The starting design was a 73-residue, three-helix minibinder set against a JAB domain-containing protein from Candidatus Marsarchaeota. All structures and binding changes described here were computed predictions, not laboratory observations.

Target sequence, possibly a single domain: MHRWKSARSSTLTPKHTHYISLATWLVVDKKILSVTIDEEALGFLFGYAREVYPREAIVALRGRIHKHGEVEVTETILPFKRVEGHGFSTWAHMGVVDSRLVGSGHSHPSGVLYPSDEDMLNFAGAVMLIVGPPYSSERDAAFYDRSRQRIPFNVRWRNPERKFVFKDSEEQN

Starting binder: GTSPAQFILEFIKFIISDGGFLEKLTEKELEIVEEVLNKNVSFYENKKNLSPERKSYYKEFKRLREKFRKFKQ

Predicted complex (target, then binder):
Amino acid sequence: MHRWKSARSSTLTPKHTHYISLATWLVVDKKILSVTIDEEALGFLFGYAREVYPREAIVALRGRIHKHGEVEVTETILPFKRVEGHGFSTWAHMGVVDSRLVGSGHSHPSGVLYPSDEDMLNFAGAVMLIVGPPYSSERDAAFYDRSRQRIPFNVRWRNPERKFVFKDSEEQN
Amino acid sequence: GTSPAQFILEFIKFIISDGGFLEKLTEKELEIVEEVLNKNVSFYENKKNLSPERKSYYKEFKRLREKFRKFKQ
Repeated sequence: MHRWKSARSSTLTPKHTHYISLATWLVVDKKILSVTIDEEALGFLFGYAREVYPREAIVALRGRIHKHGEVEVTETILPFKRVEGHGFSTWAHMGVVDSRLVGSGHSHPSGVLYPSDEDMLNFAGAVMLIVGPPYSSERDAAFYDRSRQRIPFNVRWRNPERKFVFKDSEEQN
Repeated sequence: GTSPAQFILEFIKFIISDGGFLEKLTEKELEIVEEVLNKNVSFYENKKNLSPERKSYYKEFKRLREKFRKFKQ
């Protein structure tokens, strides 16, 4: 069990990480045309949101912003957890963020997939992901840009047969 | 509650709490930090009924803005 869970994205080394200023990240103003999110990244937020329901879940989104307006989201990380010197407290102390932080994601237990005024006031990065109950399919998620405009997105599946089920791993997928 | 406000608050708190890191920011970056603080204080200040959590955000943004202003002059 533990060897399976320690192999993934949370162990990225800083040698290959580029940084941008925190202030630059707070006002990223790029036109975003589409998002591709890995199933594991979306599944993580879905599982986390279910686990903490009816409280809100919040995560940081990691990936890449491509030159043609596509954002790729490959990881979802807990913003206040530190792993191998990576984490928001470490980066904020240095006044920088990982340049691969492309946005944030959070859950709306109400099921409303539209960002509040408060959400938009604190927009950071390029995209904002909102998820809602039942946290089980693409219909339960939405991406927004800094102008509160919905961005079309798709899920990148490792196994296409799983695209209809986002379940917690405790029950065996 | 966890929200984008808490997310931003943590970043701003680390930038300002020591005071020493503000010296490393460019003038444009300082303007960005000030704008974030002003926007958040104004947002919560204009609300009639804040949850305890949002009252805490308001208090913290106000405190951080005062520290920022002392750094600037």

The binder's first helix laid Phe7, Phe11, Phe14 and Ile15 along a largely hydrophobic surface. Its second helix reached target Ser21, Ala23 and Val27 with Glu29 and Ile32, and the target's Asp117–Asn122 stretch with Lys39, Asn40, Phe43 and Tyr44. From the third helix, Arg54 formed a salt bridge with target Glu118. Each variant was made from the best design so far, called the parent, and compared with it.

With p.Phe21His + p.Arg54Met + p.Tyr57Ala, predicted affinity was lower. In a binder loop, Phe21 had rested on target Met94 and Gly95, whereas histidine found no lasting partner. Methionine could not keep the salt bridge to target Glu118, and alanine gave up a glancing contact with that residue. The lost charge pair plausibly contributed.

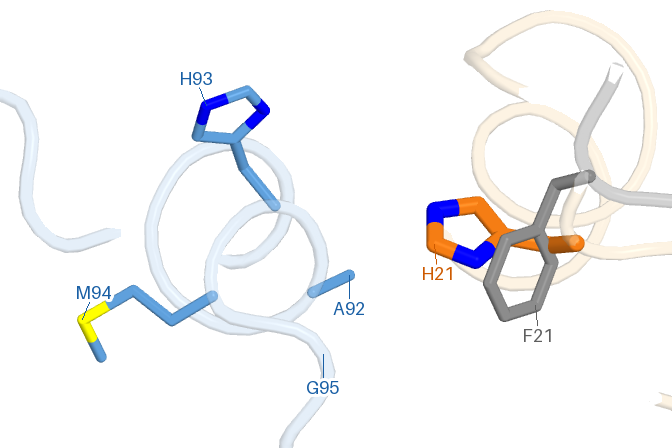
The p.Phe21His edit beside target Met94 and Gly95, with the old side chain gray, the new one orange and target residues blue. Dashes in these pictures mark polar contacts in a single prediction; the text follows the consensus of the predictions, so the two can differ.

The variant p.Glu10Val + p.Glu29Leu + p.Phe43Asn was predicted to bind far more weakly. It had no reliable bound arrangement, so only the parent's contacts offered clues. Binder Glu10 had leaned on target Phe80, Glu29 had hydrogen-bonded to target Ser21, and Phe43 had covered target Asp117, Glu118 and Leu121. A leucine side chain cannot make that bond, and asparagine offers little of a ring's nonpolar surface.

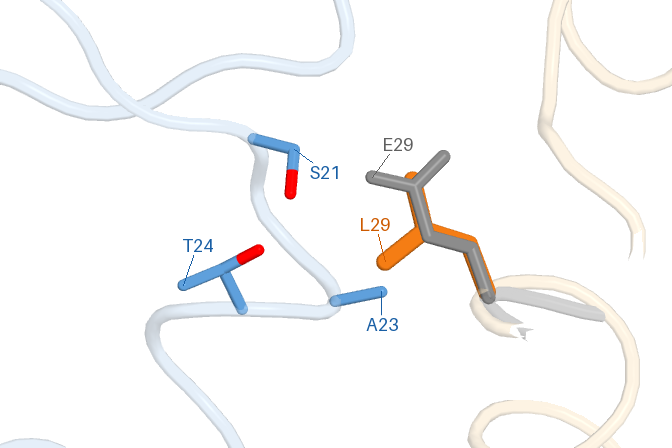
The p.Glu29Leu edit laid onto the parent's pose, near target Ser21, Ala23 and Thr24.

The modelled interaction got much weaker with p.Ala5Leu + p.Asp18Tyr + p.Phe43His, and the binder could not be placed with confidence. Binder Ala5 had sat against target Glu118, where leucine may have been crowded, while loop residue Asp18 had only grazed target His93. Histidine kept a ring at binder position 43, but a smaller, more polar one.

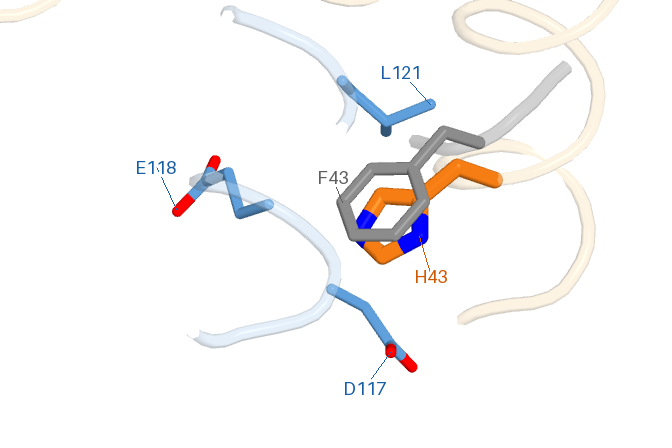
The p.Phe43His edit with target Asp117, Glu118 and Leu121.

For p.Phe7Leu + p.Phe21Thr + p.Lys39Tyr, predicted affinity was far lower, with no dependable pose. Binder Phe7 had filled a pocket lined by target Trp25, Ile58, Ala60, Pro79, Phe88 and Ser104, which leucine would probably fill less well. The accompanying edits changed side chains that had met target Met94, Gly95 and Leu121.

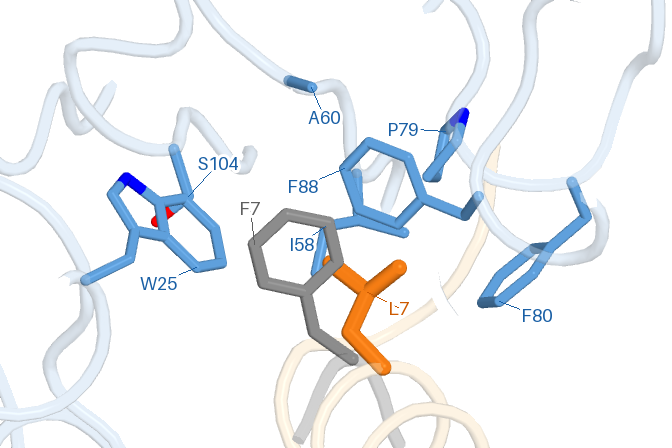
The p.Phe7Leu edit laid onto the parent's pose, among target Trp25, Ile58, Pro79 and Phe88.

The combination p.Pro4Glu + p.Arg54Pro + p.Phe61Tyr was computed to be unfavorable. Binder Pro4 had touched target His106 and Asp119; in a shifted pose, glutamate hydrogen-bonded to target Ser104 and His106. However, binder Pro54 lost the salt bridge and, lacking a backbone NH, may have strained the third helix. Either ring at binder position 61 merely brushed target Asn122.

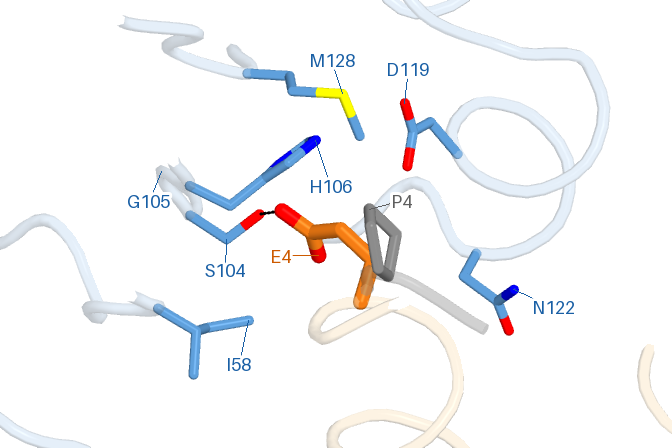
The p.Pro4Glu edit near target Ile58, Ser104 and His106.

The pair p.Ala5Ile + p.Asn40Gly made the modelled interaction much weaker and left its geometry uncertain. Glycine removed the side chain that had lain against target Leu121 and hydrogen-bonded to target Asn122, and it also tends to destabilize helices. Isoleucine added branched bulk beside target Glu118. Either could have been costly.

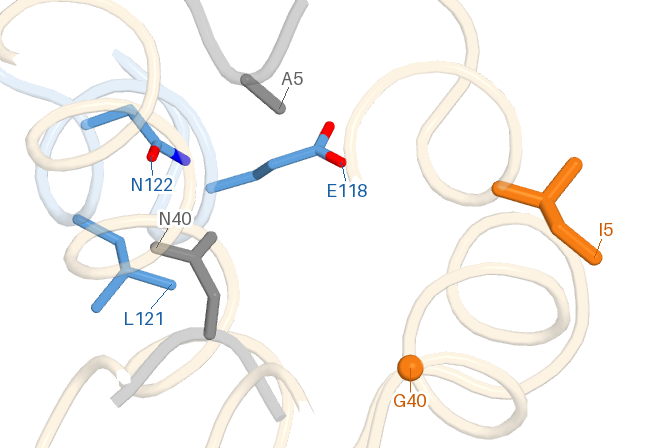
The p.Ala5Ile + p.Asn40Gly edits laid onto the parent's pose, by target Glu118, Leu121 and Asn122.

A binder carrying p.Ile8Trp + p.Glu10Asp was predicted to bind more weakly. Binder Ile8 had contacted target Asn122; tryptophan also hydrogen-bonded to that residue's backbone and reached target Leu26, while aspartate stayed on target Phe80. Yet binder Phe7 lost target Trp25 and Phe88, suggesting that the large indole gained its contacts at a neighbor's expense.

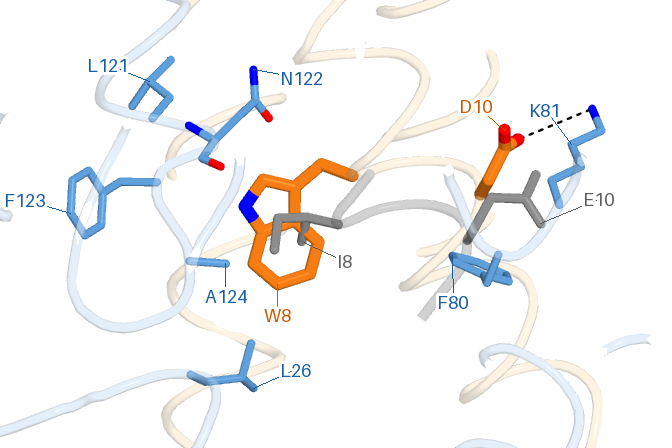
The p.Ile8Trp + p.Glu10Asp edits with target Leu26, Phe80 and Asn122.

Predicted affinity was much lower for p.Ser3Thr + p.Ile15Val, which gave no trustworthy complex. Binder Ser3, in the opening loop, had skimmed target Glu56 and Ile58, and Ile15 had rested on target Leu22. Valine may have fallen short of that leucine, but these contacts hardly explained so large an effect.

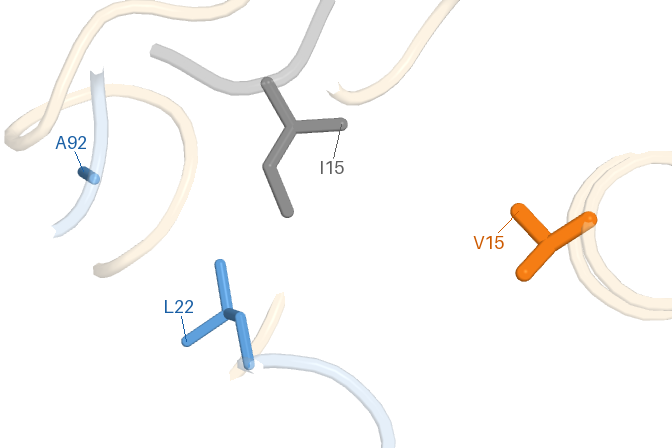
The p.Ile15Val edit laid onto the parent's pose, near target Leu22 and Ala92.

The edits p.Phe11Val + p.Lys39Trp + p.Phe43Arg were computed to be strongly unfavorable, and no clear pose emerged. Binder Phe11 had spanned target Leu22, Trp25, Phe88, Ala92 and Val97, a hydrophobic patch for which valine was perhaps too small. The other edits put a bulky ring and a charged group at positions that had faced target Leu121.

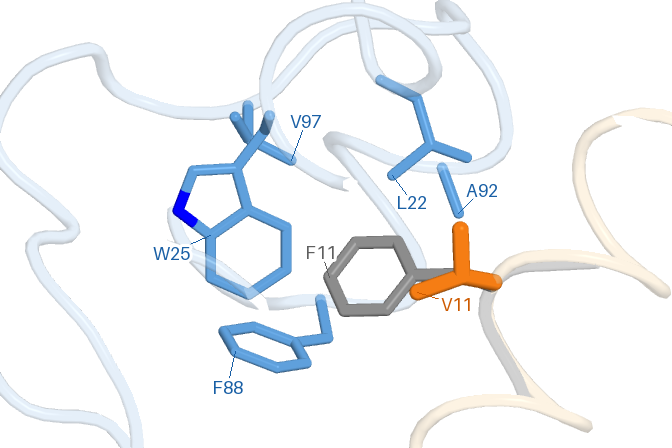
The p.Phe11Val edit laid onto the parent's pose, among target Leu22, Trp25 and Phe88.

With p.Pro4Glu + p.Phe7Ile + p.Phe11Trp, the design was predicted to bind far more weakly. Its placement was unresolved. Besides adding a charge near target His106, it shrank one and enlarged the other of the rings that had shared target Trp25 and Phe88, possibly spoiling the first helix's fit.

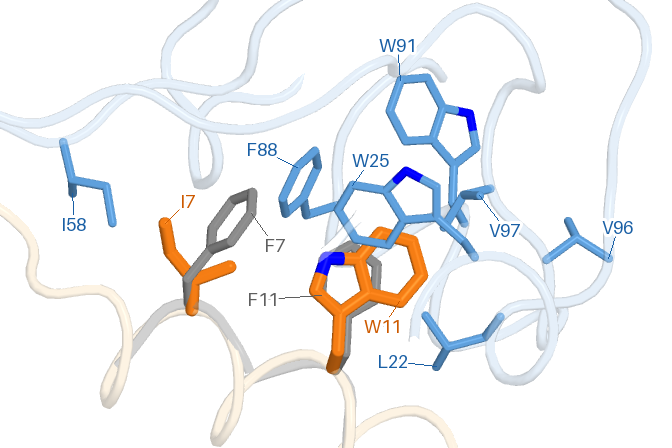
The p.Phe7Ile + p.Phe11Trp edits laid onto the parent's pose, near target Trp25, Ile58 and Phe88.

The variant p.Pro4Asp + p.Glu10Trp + p.Phe43Ile had far lower predicted affinity and no credible pose. Aspartate might have been repelled by target Asp119, which proline had touched. Tryptophan added bulk by target Phe80, and isoleucine lacked the flat face that had covered target Glu118 and Leu121.

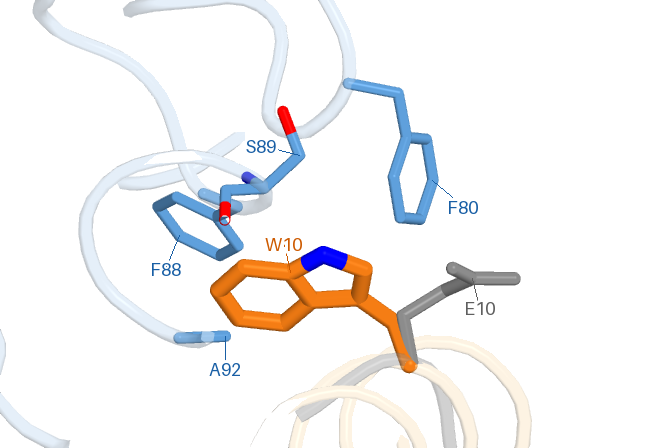
The p.Glu10Trp edit laid onto the parent's pose, beside target Phe80, Phe88 and Ser89.

The modelled interaction got weaker with p.Pro4Lys + p.Phe43Trp + p.Arg54Lys. Binder Lys4 traded target His106 and Asp119 for Ile58 and Asn122, while binder Trp43 kept target Glu118 and Leu121 but lost Asp117. Binder Lys54 preserved the salt bridge, so altered packing seemed the likelier cause.

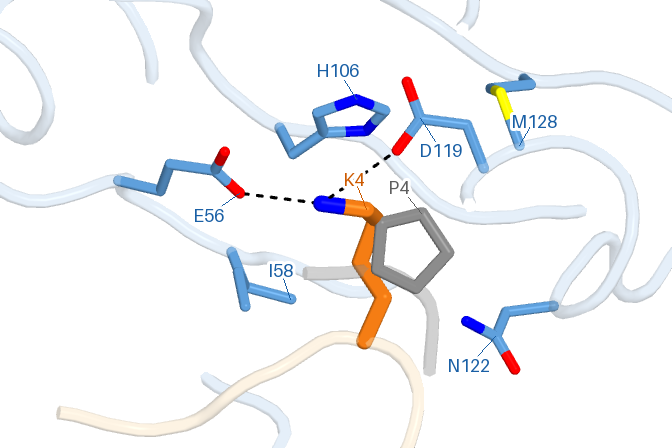
The p.Pro4Lys edit with target Ile58, His106, Asp119 and Asn122.

For p.Phe11Tyr + p.Phe43Trp, predicted affinity was lower. The binder shifted, and its Tyr11 kept target Trp25 but left the rest of the old patch for target Trp91 and Gly95. A hydroxyl is costly to bury without a partner, which may explain the move, although binder Trp43 also lost target Asp117 again.

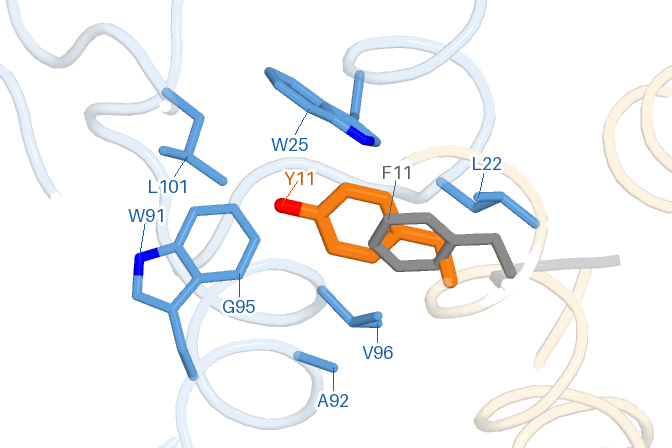
The p.Phe11Tyr edit near target Trp25, Trp91 and Gly95.

The variant p.Thr2Asn + p.Asn40Gln was predicted to bind more tightly and replaced the starting design as the parent. In the binder's opening loop, Asn2 kept target Ile58 and added Phe80. Binder Gln40 retained the contact with target Leu121 and the hydrogen bond to target Asn122, offering the same amide on a longer arm. The pose shifted, bringing binder Phe7 to target Val59 and Trp91, and binder Phe11 to target Leu26, while both left target Phe88. Neither edit could be credited alone.

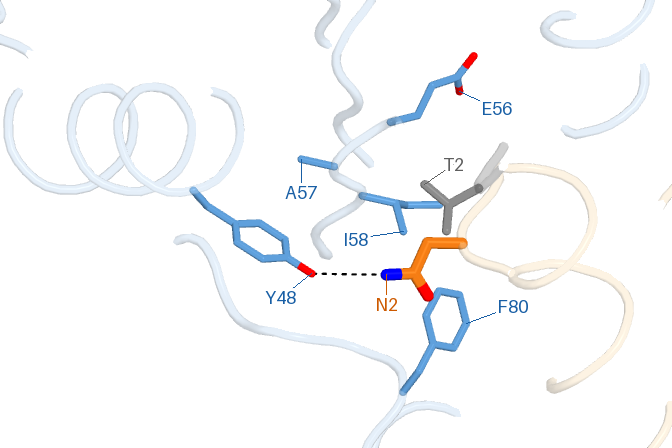
The p.Thr2Asn edit beside target Tyr48, Ile58 and Phe80.

On this parent, p.Phe11Tyr + p.Phe43Leu was computed to be strongly unfavorable, with no convincing bound arrangement. Binder Phe11 had lain among target Trp25, Leu26, Trp91, Ala92 and Gly95, still probably poor surroundings for a hydroxyl. Leucine removed the ring from target Glu118 and Leu121.

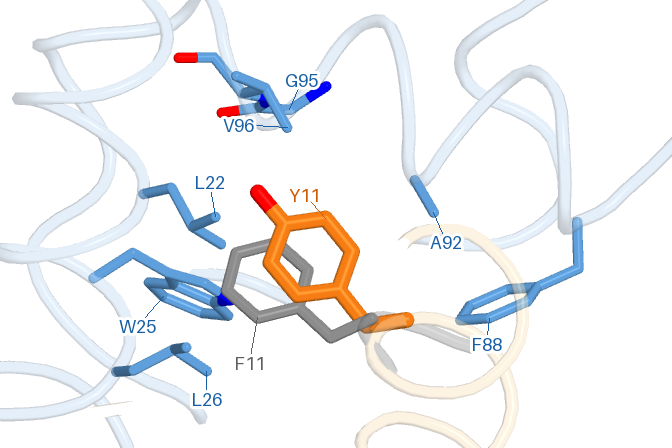
The p.Phe11Tyr edit among target Trp25, Leu26 and Ala92.

Introducing p.Ile8Ser + p.Glu10Thr + p.Lys24Val weakened the modelled interaction. Serine gained a hydrogen bond to target Asn122, but threonine exchanged target Phe80 for Trp91, and valine dropped the binder loop's contact with target Tyr19. The new bond apparently did not repay the lost packing.

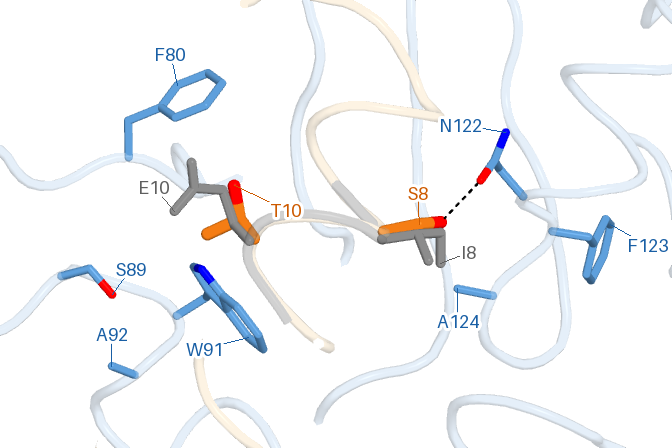
The p.Ile8Ser + p.Glu10Thr edits with target Phe80, Trp91 and Asn122.

With p.Ile8Met + p.Phe11Ile + p.Glu35Asp, predicted affinity was higher, and this variant became the parent. Binder Met8 kept target Asn122 and extended to Leu26, while binder Ile11 settled on target Leu22 and Leu26 in place of the ring's broader contacts. Flexible methionine and compact isoleucine may have fitted together around these leucines. Binder position 35 made no lasting target contact before or after. Elsewhere, binder Phe43 regained target Asp117, and binder Tyr44 again lay against target Glu118.

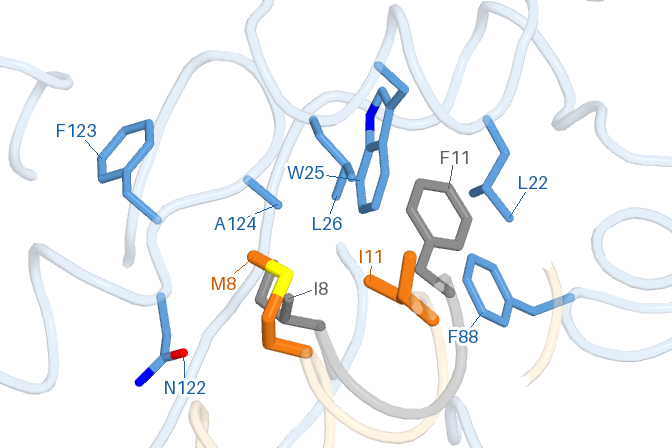
The p.Ile8Met + p.Phe11Ile edits near target Leu22, Leu26 and Asn122.

The pair p.Phe21Lys + p.Val36Thr left predicted affinity essentially unchanged and was not kept. Lysine gave up the ring's contacts with target His93, Met94 and Gly95, and threonine, like valine, only grazed target Leu26. Either the loop's packing mattered little, or new contacts from binder Ile15 and Glu29 to target Ala23 and Thr24, respectively, compensated.

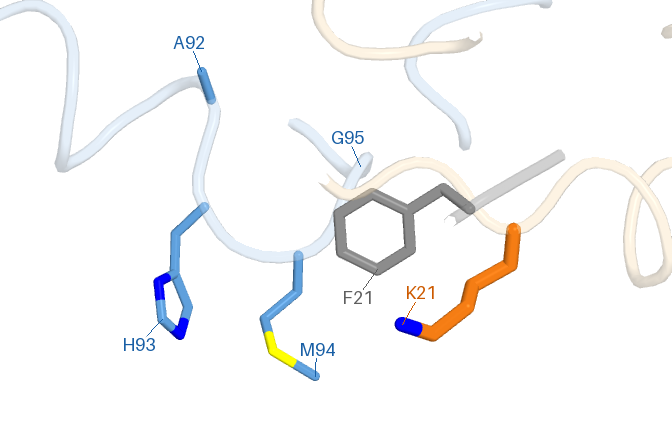
The p.Phe21Lys edit beside target His93, Met94 and Gly95.

The best design carried p.Thr2Asn + p.Ile8Met + p.Phe11Ile + p.Glu35Asp + p.Asn40Gln. It had a confidently modelled interface and was predicted to bind far more tightly than the start.

Its sequence: GNSPAQFMLEIIKFIISDGGFLEKLTEKELEIVEDVLNKQVSFYENKKNLSPERKSYYKEFKRLREKFRKFKQ

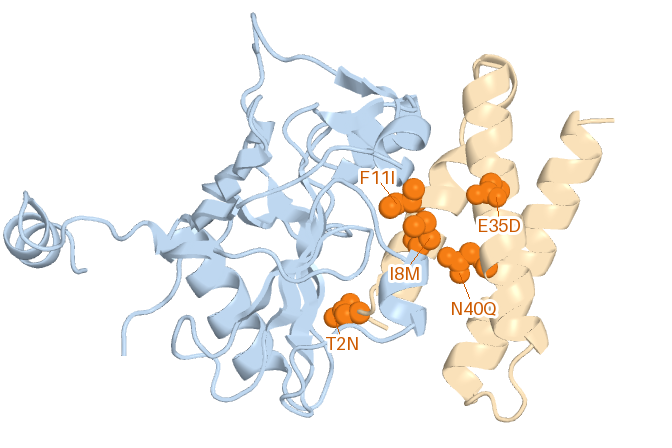
The whole final complex, with the target pale blue, the binder pale orange and side chains differing from the start as orange spheres.

Overall, the predictions favored a first helix with closely fitted hydrophobic side chains: Phe7 in the pocket around target Trp25, Ile58 and Pro79, Phe14 by target Phe88 and Ala92, and aliphatic Met8, Ile11 and Ile15 across target Leu22 and Leu26. Around this core, binder Asn2 hydrogen-bonded to target Tyr48, Pro4 met target His106, and Glu10 lay on target Phe80. At the more polar sites, they favored binder Glu29 for target Ser21, an amide at binder position 40 for target Asn122, and binder Phe43, Tyr44 and positively charged Arg54 around target Glu118.

They disfavored variants that shrank binder Phe7 or Ile15, replaced Pro4 or Phe43, enlarged Ala5, or put tryptophan or serine at position 8, valine, tyrosine or tryptophan at 11, or glycine at 40. Since every edit came with others, these were patterns rather than isolated effects, and an added hydrogen bond was no guarantee of higher predicted affinity when packing was lost.